Side-chain changes in a nanobody designed against a PucR family regulator

The target was a PucR family transcriptional regulator from Paenibacillus.

Target sequence: MRRLWQRFAQEDKSGELQQTLQAYYEENGEQRRIAERLAIHRNTLRYRLQRIHEATGKDPKHFRDLYTLMTARWLSALGDKENGSSV

Starting nanobody sequence: EVQLVESGGGLVQPGGSLRLSCAASGRTSNIFVIGWFRQAPGQEREFVALIIFVSDETDYSDSAKGRFTISRDNAKNTVYLQMNSLKPEDTGVYFCAARLVDNVDKTYWGQGTQVTVSS

Backbone model:
């Protein structure tokens, strides 16, 4: 999972794909609500989902893939705290 | 809220095996992932293995792959770490950690169980 997230983080330098994943999770995959929440057009949302899929091999529209991506985010956040902190 | 209790640690010779248990209680239906982490003296806590509850997908650190197996008991809210071919480098405190669907920003940690691999 860390290698999956490393590729994704390289493509997500602005953090907008991570925002899109968080919104997908919190809005239970309802794309209209996600686009409204992020203040983006539905075509932009579709593009971001495609970029996530291409970078990770995981499709957020599939619930199991979404949980895999959220888990990968968790492991990356823990690795970022290696300055003497264990979380 | 969940509580995690590790057990099964101990002293073992190199090449030996141990099975750790992580028993979850509380709002366990909201758990989506449990992982095992370890911390050796003077080192940072490191990832060992995890299991995603909705899919049973697993992942392992490079040091654990091929030697350790994570599993869960569907009936007991318990996750196991079977550790084989143990090495002195595996010595440390082993923690389980959980993430819940309704609070993606909080990690719930157990208190840890000591594993010592020594002749």
């Amino acid at each position: 999972m860390r290698r999956l997230w490393q590729r994704f983080a390289q493509e997500d330098k602005s953090g907008e794909l991570q925002q899109t994943l968080q919104a997908y999770y919190e809005e239970n995959g309802e794309q209209r609500r996600i686009a409204e929440r992020l203040a983006i057009h539905r075509n932009t949302l579709r593009y971001r989902l495609q970029r996530i899929h291409e970078a990770t091999g995981k499709d957020p529209k599939h619930f199991r893939d979404l949980y895999t991506l959220m888990t990968a985010r968790w492991l990356s956040a823990l690795g970022d705290k290696e300055n003497g902190s264990s979380v | 809220e969940v509580q995690l209790v590790e057990s099964g640690g101990g002293l073992v010779q190199p090449g030996g095996s141990l099975r750790l248990s992580c028993a979850a209680s509380g709002r366990t239906s909201n758990i989506f992932v449990i992982g095992w982490f370890r911390q050796a003296p003077g080192q940072e806590r490191e990832f060992v293995a995890l299991i995603i509850f909705v899919s049973d997908e697993t992942d392992y650190s490079d040091s654990a792959k091929g030697r350790f197996t994570i599993s869960r008991d569907n009936a007991k809210n318990t996750v196991y770490l079977q550790m084989n071919s143990l090495k002195p480098e595996d010595t440390g405190v082993y923690f389980c950690a959980a993430r819940l669907v309704d609070n993606v920003d909080k990690t719930y940690w157990g208190q840890g169980t000591q594993v010592t691999v020594s002749s």

Nothing was measured in the laboratory: every structure was predicted, and every effect was judged from the modelled interface.

The first trial, V54→F/D59→W in the binder's CDR2, made no appreciable predicted difference. F54 kept the valine's contact with target Y67 and added R64. W59 reached beyond target M1, the aspartate's partner, to T68, T71, A72 and L75, while binder I52 lost touch with Y67. Covering more surface brought no net benefit, and the starting design remained the incumbent.

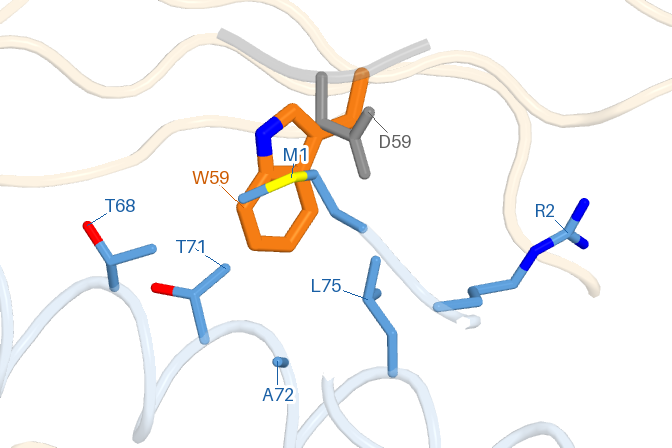
D59→W beside target M1, T68, T71, A72 and L75, with the old side chain in gray, the new one in orange and target residues in blue. In every panel, a dashed line is a polar contact in that particular model; only those that persist from model to model count as bonds in the text.

Trial 2 paired changes in CDR2 and CDR3, L50→M/V101→L, and gave a large predicted loss. L50 had rested against target T71 and L75, while V101 had touched target Y25 and Y67 and hydrogen-bonded to Y25 through its backbone. The variant could not be placed reliably, so its contacts offered no explanation. Both replacements were hydrophobic, which suggested a problem of shape.

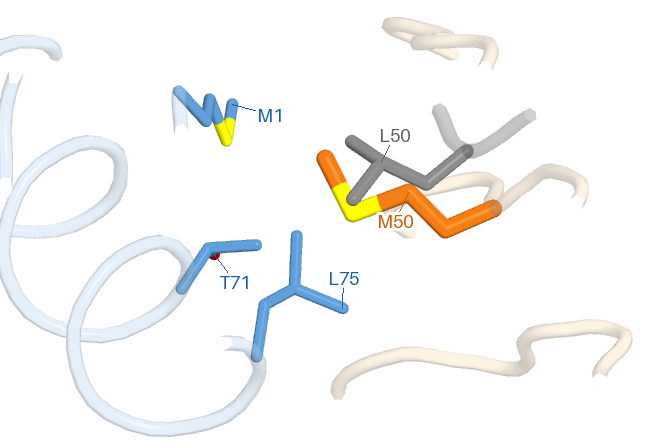
L50→M with target M1, T71 and L75.

In trial 3, L50→F/A97→G/R99→T/L100→H was predicted to be tolerated, without displacing the incumbent. F50 retained target T71 and L75 and added M1. In CDR3, G97 largely gave up the alanine's contact with target W74, T99 lay against that ring as the arginine had, and H100 lost the leucine's marginal contact with target Y25. Binder V104 gained R73 but left Y25, and binder V101 left Y67. These shifts may have offset one another.

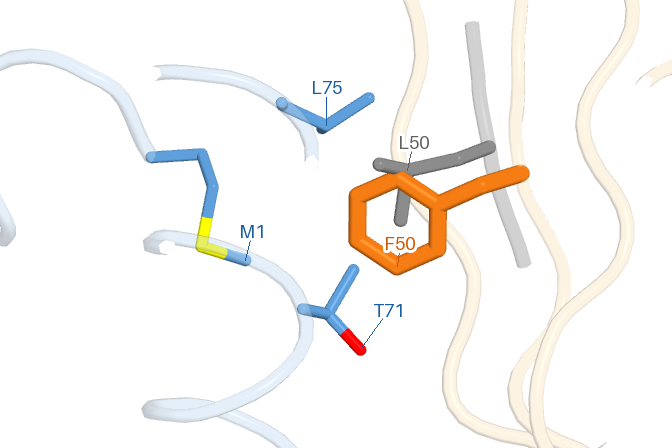
L50→F with target M1, T71 and L75.

Trial 4, F32→Y/V104→I, produced a predicted gain and became the incumbent. In CDR1, Y32 lay against target Y67 as the phenylalanine had. In CDR3, the larger I104 kept target Y25 and M70 and extended to Q22. That added reach might have helped, but its effect could not be separated from that of the new hydroxyl at position 32.

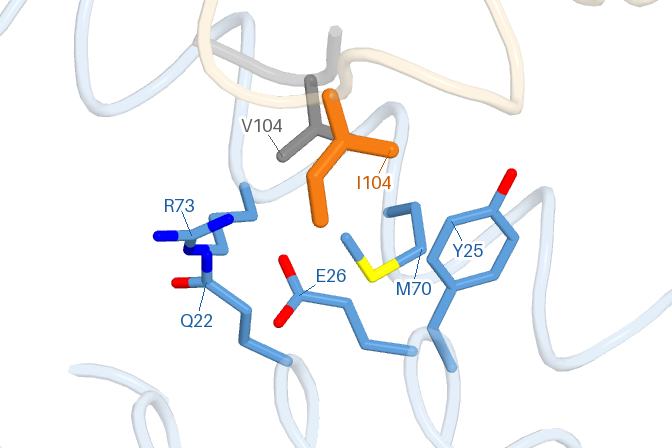
V104→I among target Q22, Y25, E26, M70 and R73.

The calculation strongly disfavored trial 5, V33→F/E57→N. In the incumbent, V33 of CDR1 sat against target W74, and E57 of CDR2 touched target M1 and hydrogen-bonded to T68. No dependable arrangement emerged for the variant. Crowding beside W74 was one plausible cause, and an asparagine too short to reach T68 was another.

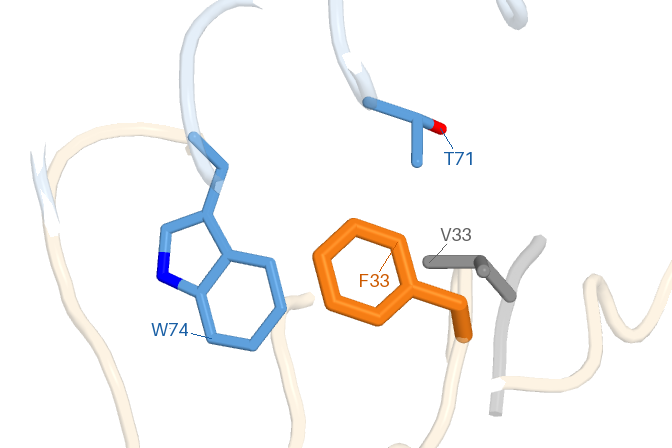
V33→F beside target T71 and W74.

Trial 6, I52→Q/E57→W, was predicted to be damaging. I52 in CDR2 had made nonpolar contact with target M1, Y67 and T71, which the glutamine exchanged for a hydrogen bond to T71. W57 lost the glutamate's bond to target T68 and only grazed M1, from which binder L50 and D59 also withdrew. The new polar bond apparently did not repay these losses.

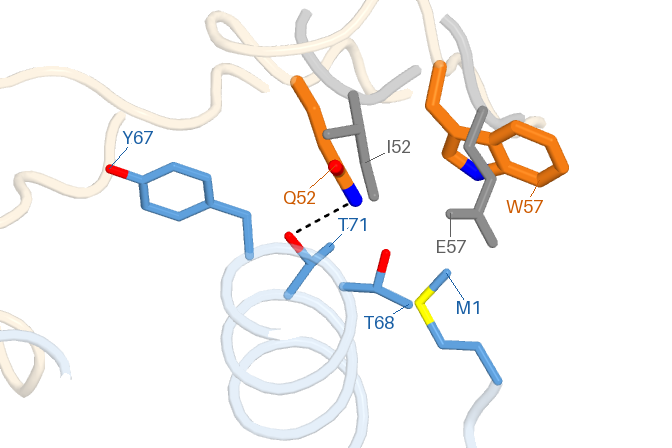
I52→Q/E57→W with target M1, Y67, T68 and T71.

For trial 7, I104→V/D105→N, the prediction was essentially unchanged, and the incumbent stood. V104 kept target Y25 and met E26 in place of Q22 and M70. Next to it in CDR3, D105 had hydrogen-bonded to target Q22, whereas N105 scarcely reached it. Contact with Q22 therefore seemed dispensable, which weakened it as an explanation for trial 4.

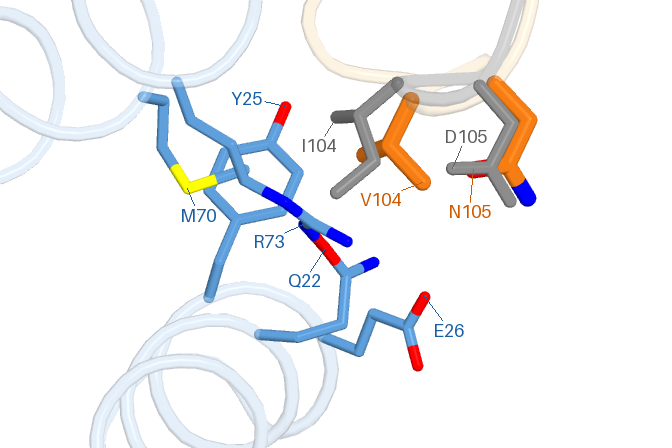
I104→V/D105→N among target Q22, Y25, E26, M70 and R73.

Trial 8, I52→V/E57→F, brought a large predicted loss. Shorter by one carbon, V52 only brushed target M1, Y67 and T71, against which the isoleucine had fitted. F57 touched M1 but could not hydrogen-bond to target T68, and binder L50 lost M1. As in trial 6, weaker packing at position 52 coincided with loss of the T68 bond, so either could have been responsible.

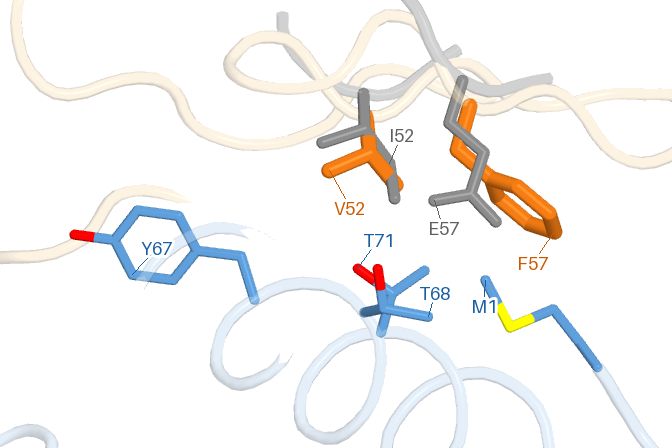
I52→V/E57→F with target M1, Y67, T68 and T71.

Y32→D/E57→K, the ninth trial, was disfavored by the calculation. D32 traded the aromatic contact with target Y67 for a hydrogen bond to Y25. K57 reversed the charge of the glutamate and retained only faint contact with target M1 and T68. Binder R99 gained M70 and binder T107 gained L78, but V101 and I104 of the same loop parted from Y67 and M70, respectively. Poorer coverage of Y67 and the missing T68 bond may both have contributed.

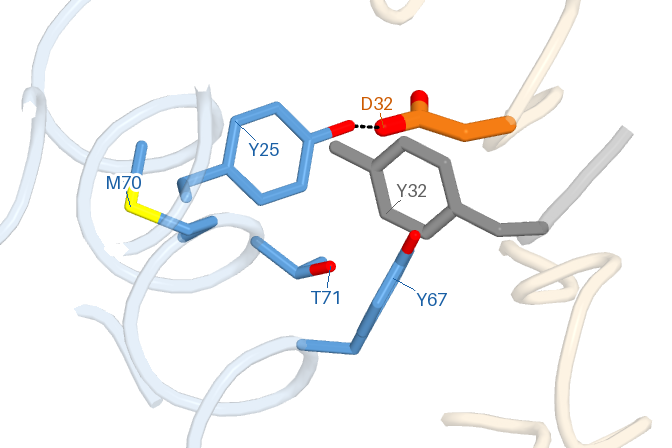
Y32→D near target Y25, Y67, M70 and T71.

Trial 10, S55→D/R99→L, was predicted to be advantageous, and both changes were carried forward. The partners stayed the same, target R64 for position 55 in CDR2 and target W74 for position 99, so the contacts alone did not explain the gain. Leucine may have offered the indole ring a better nonpolar neighbor, or aspartate may have complemented the charge of R64, although no salt bridge to it appeared.

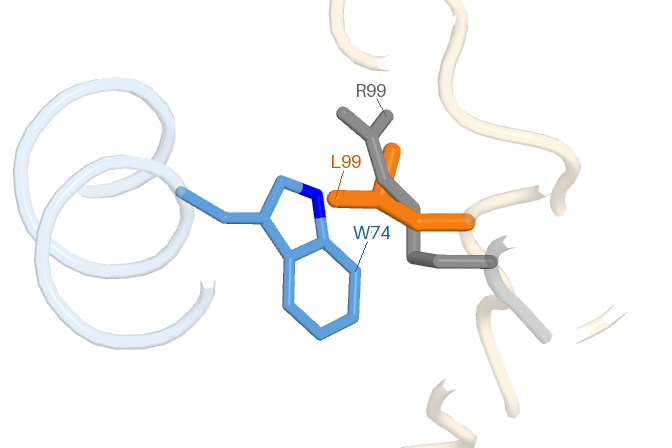
R99→L beside target W74.

In trial 11, G35→N/D59→P/L99→D/D105→S was predicted to be severely damaging. In the incumbent, G35 of CDR1 lay at the edge of target W74, L99 rested on that ring, and D59 hydrogen-bonded to the backbone of target M1. Binder D105 formed a salt bridge with target R73 while sitting near the like charge of E26. The variant's placement was too uncertain to interpret. A carboxylate against W74 was a likely liability, but any of the changes could have contributed.

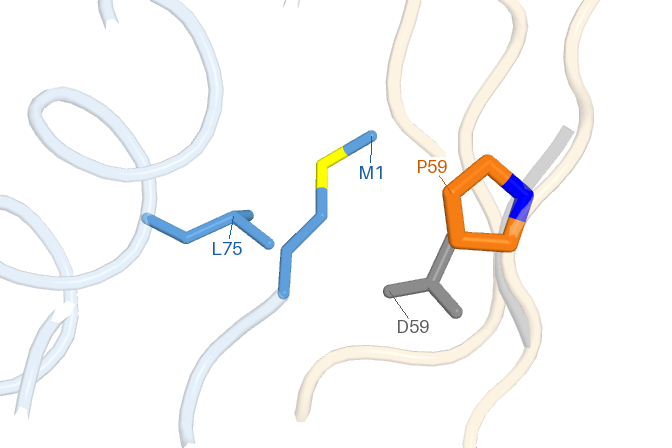
D59→P near target M1 and L75, with the variant laid onto the incumbent's pose.

Trial 12, Y32→M/D55→S/I104→V/D105→N, was favored by the calculation and became the incumbent. The flexible M32 kept target Y67 and added Y25, while S55 stayed against target R64. V104 retained target Y25 and M70 and gained a backbone hydrogen bond to R73. N105 replaced the salt bridge to R73 with a hydrogen bond, removing the negative charge near target E26. Binder V33 and T107 also picked up T71 and L78, respectively. Relief of repulsion may have helped, but the same changes at 104 and 105 had been neutral in trial 7, so the other changes or the altered background probably mattered.

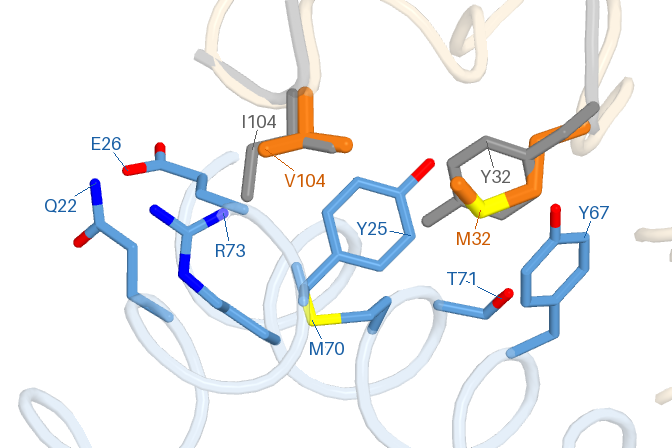
Y32→M/I104→V with target Y25, Y67, M70, R73 and neighboring residues.

With V33→F/D59→L, trial 13 gave a large predicted loss. F33 added target M70 to the valine's T71 and W74, but the nanobody shifted on the target. L59, unable to make the aspartate's bond to the M1 backbone, met target W5 instead. Binder E57 exchanged its T68 bond for a salt bridge with R64, binder S55 left R64, and binder L50 moved from M1 to W74 and L75. Together with trial 5, this suggested too little room for phenylalanine at position 33, although that change was never tested alone.

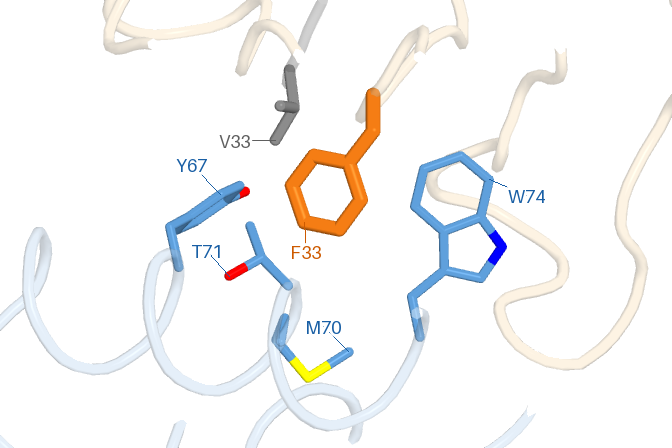
V33→F among target Y67, M70, T71 and W74.

Trial 14, S55→G/L99→M, was neutral in the calculation and was not adopted. G55 nearly lost the serine's contact with target R64, which binder V54 took up, and M99 lay against target W74 as leucine had. Binder framework residue E44 also came near the like-charged target E82. The serine side chain appeared dispensable, and methionine seemed an adequate nonpolar partner for W74.

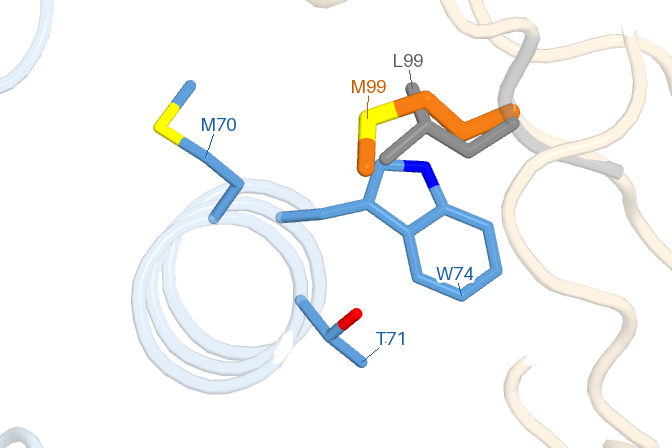
L99→M with target M70, T71 and W74.

Trial 15 combined M32→L/S55→D/N103→D/N105→G and resulted in a predicted loss. The branched L32 held target Y67 but not Y25, and G105 lacked the asparagine's hydrogen bond to target R73. D55 still touched target R64, and neither residue at binder position 103 made a lasting contact. The losses at 32 and 105 offered the simplest explanation, though the added negative charge could not be excluded.

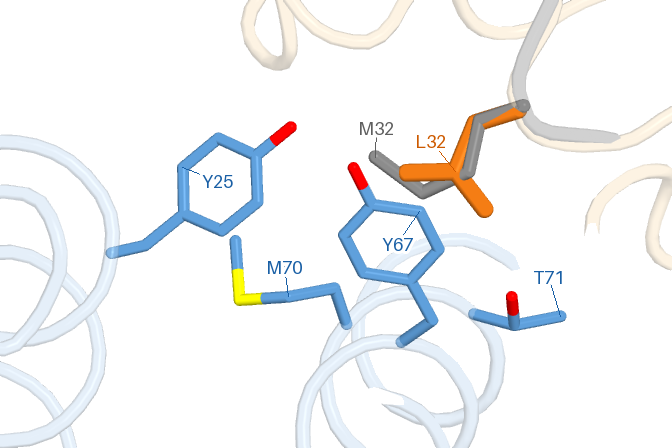
M32→L near target Y25, Y67, M70 and T71.

In trial 16, A97→D/N105→D was strongly disfavored. D97 set a carboxylate against target W74 where alanine had been, and D105 lost the hydrogen bond to target R73, merely skimming R73 and K81. Binder L100 gained a backbone bond to Y25, but CDR2 lost the contacts of L50 with M1, S55 with R64 and E57 with T68. Since earlier incumbents had carried D105, the cost of burying a charge at position 97 was the likelier cause.

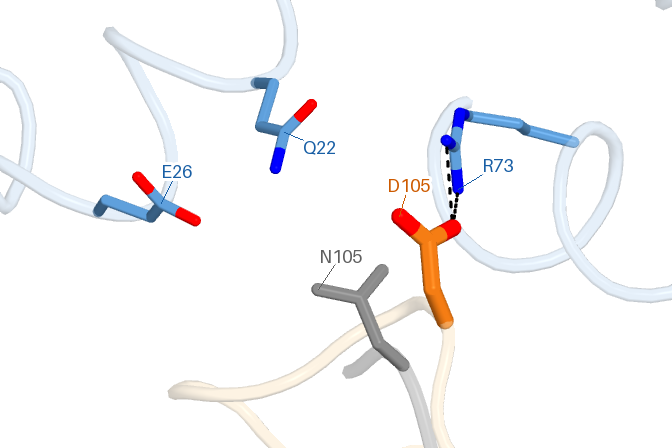
N105→D near target Q22, E26 and R73.

The best design overall was that of trial 12. It differed from the start by F32→M/R99→L/D105→N, which together gave a large predicted gain and a confidently modelled interface.

Final nanobody sequence: EVQLVESGGGLVQPGGSLRLSCAASGRTSNIMVIGWFRQAPGQEREFVALIIFVSDETDYSDSAKGRFTISRDNAKNTVYLQMNSLKPEDTGVYFCAALLVDNVNKTYWGQGTQVTVSS

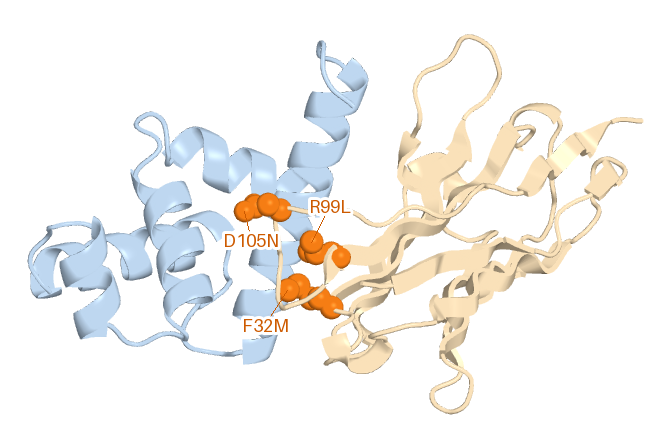
The whole final complex, with the target in pale blue, the binder in pale orange and the side chains that differ from the start as orange spheres.

Taken together, the predictions favored a largely nonpolar surface around target W74, L75 and L78, supplied by binder V33, A97, L99 and T107 and by the framework aromatics F37, F47 and W109. Small residues suited positions 33 and 97, and leucine or methionine suited 99. Target Y25, Y67, M70 and T71 were covered by binder M32, L50, I52, V54, V101 and V104, where shape appeared to matter as well as hydrophobicity. The favored polar contacts joined binder E57 to T68, D59 to the M1 backbone, N105 to R73 and T107 to W74, alongside CDR3 backbone bonds to Y25 and R73 and an untested salt bridge from binder R45 to E82.

The calculation allowed some latitude at binder positions 50, 54, 55 and 59. It disfavored designs with phenylalanine at 33, aspartate at 32, 97 or 99, a shorter or polar residue at 52, or any tested replacement of E57. Because changes always came in combination, these preferences remained inferences, but they pointed toward keeping E57 and I52, offering target R73 a neutral hydrogen-bonding partner, and surrounding target W74 with uncharged side chains of moderate size.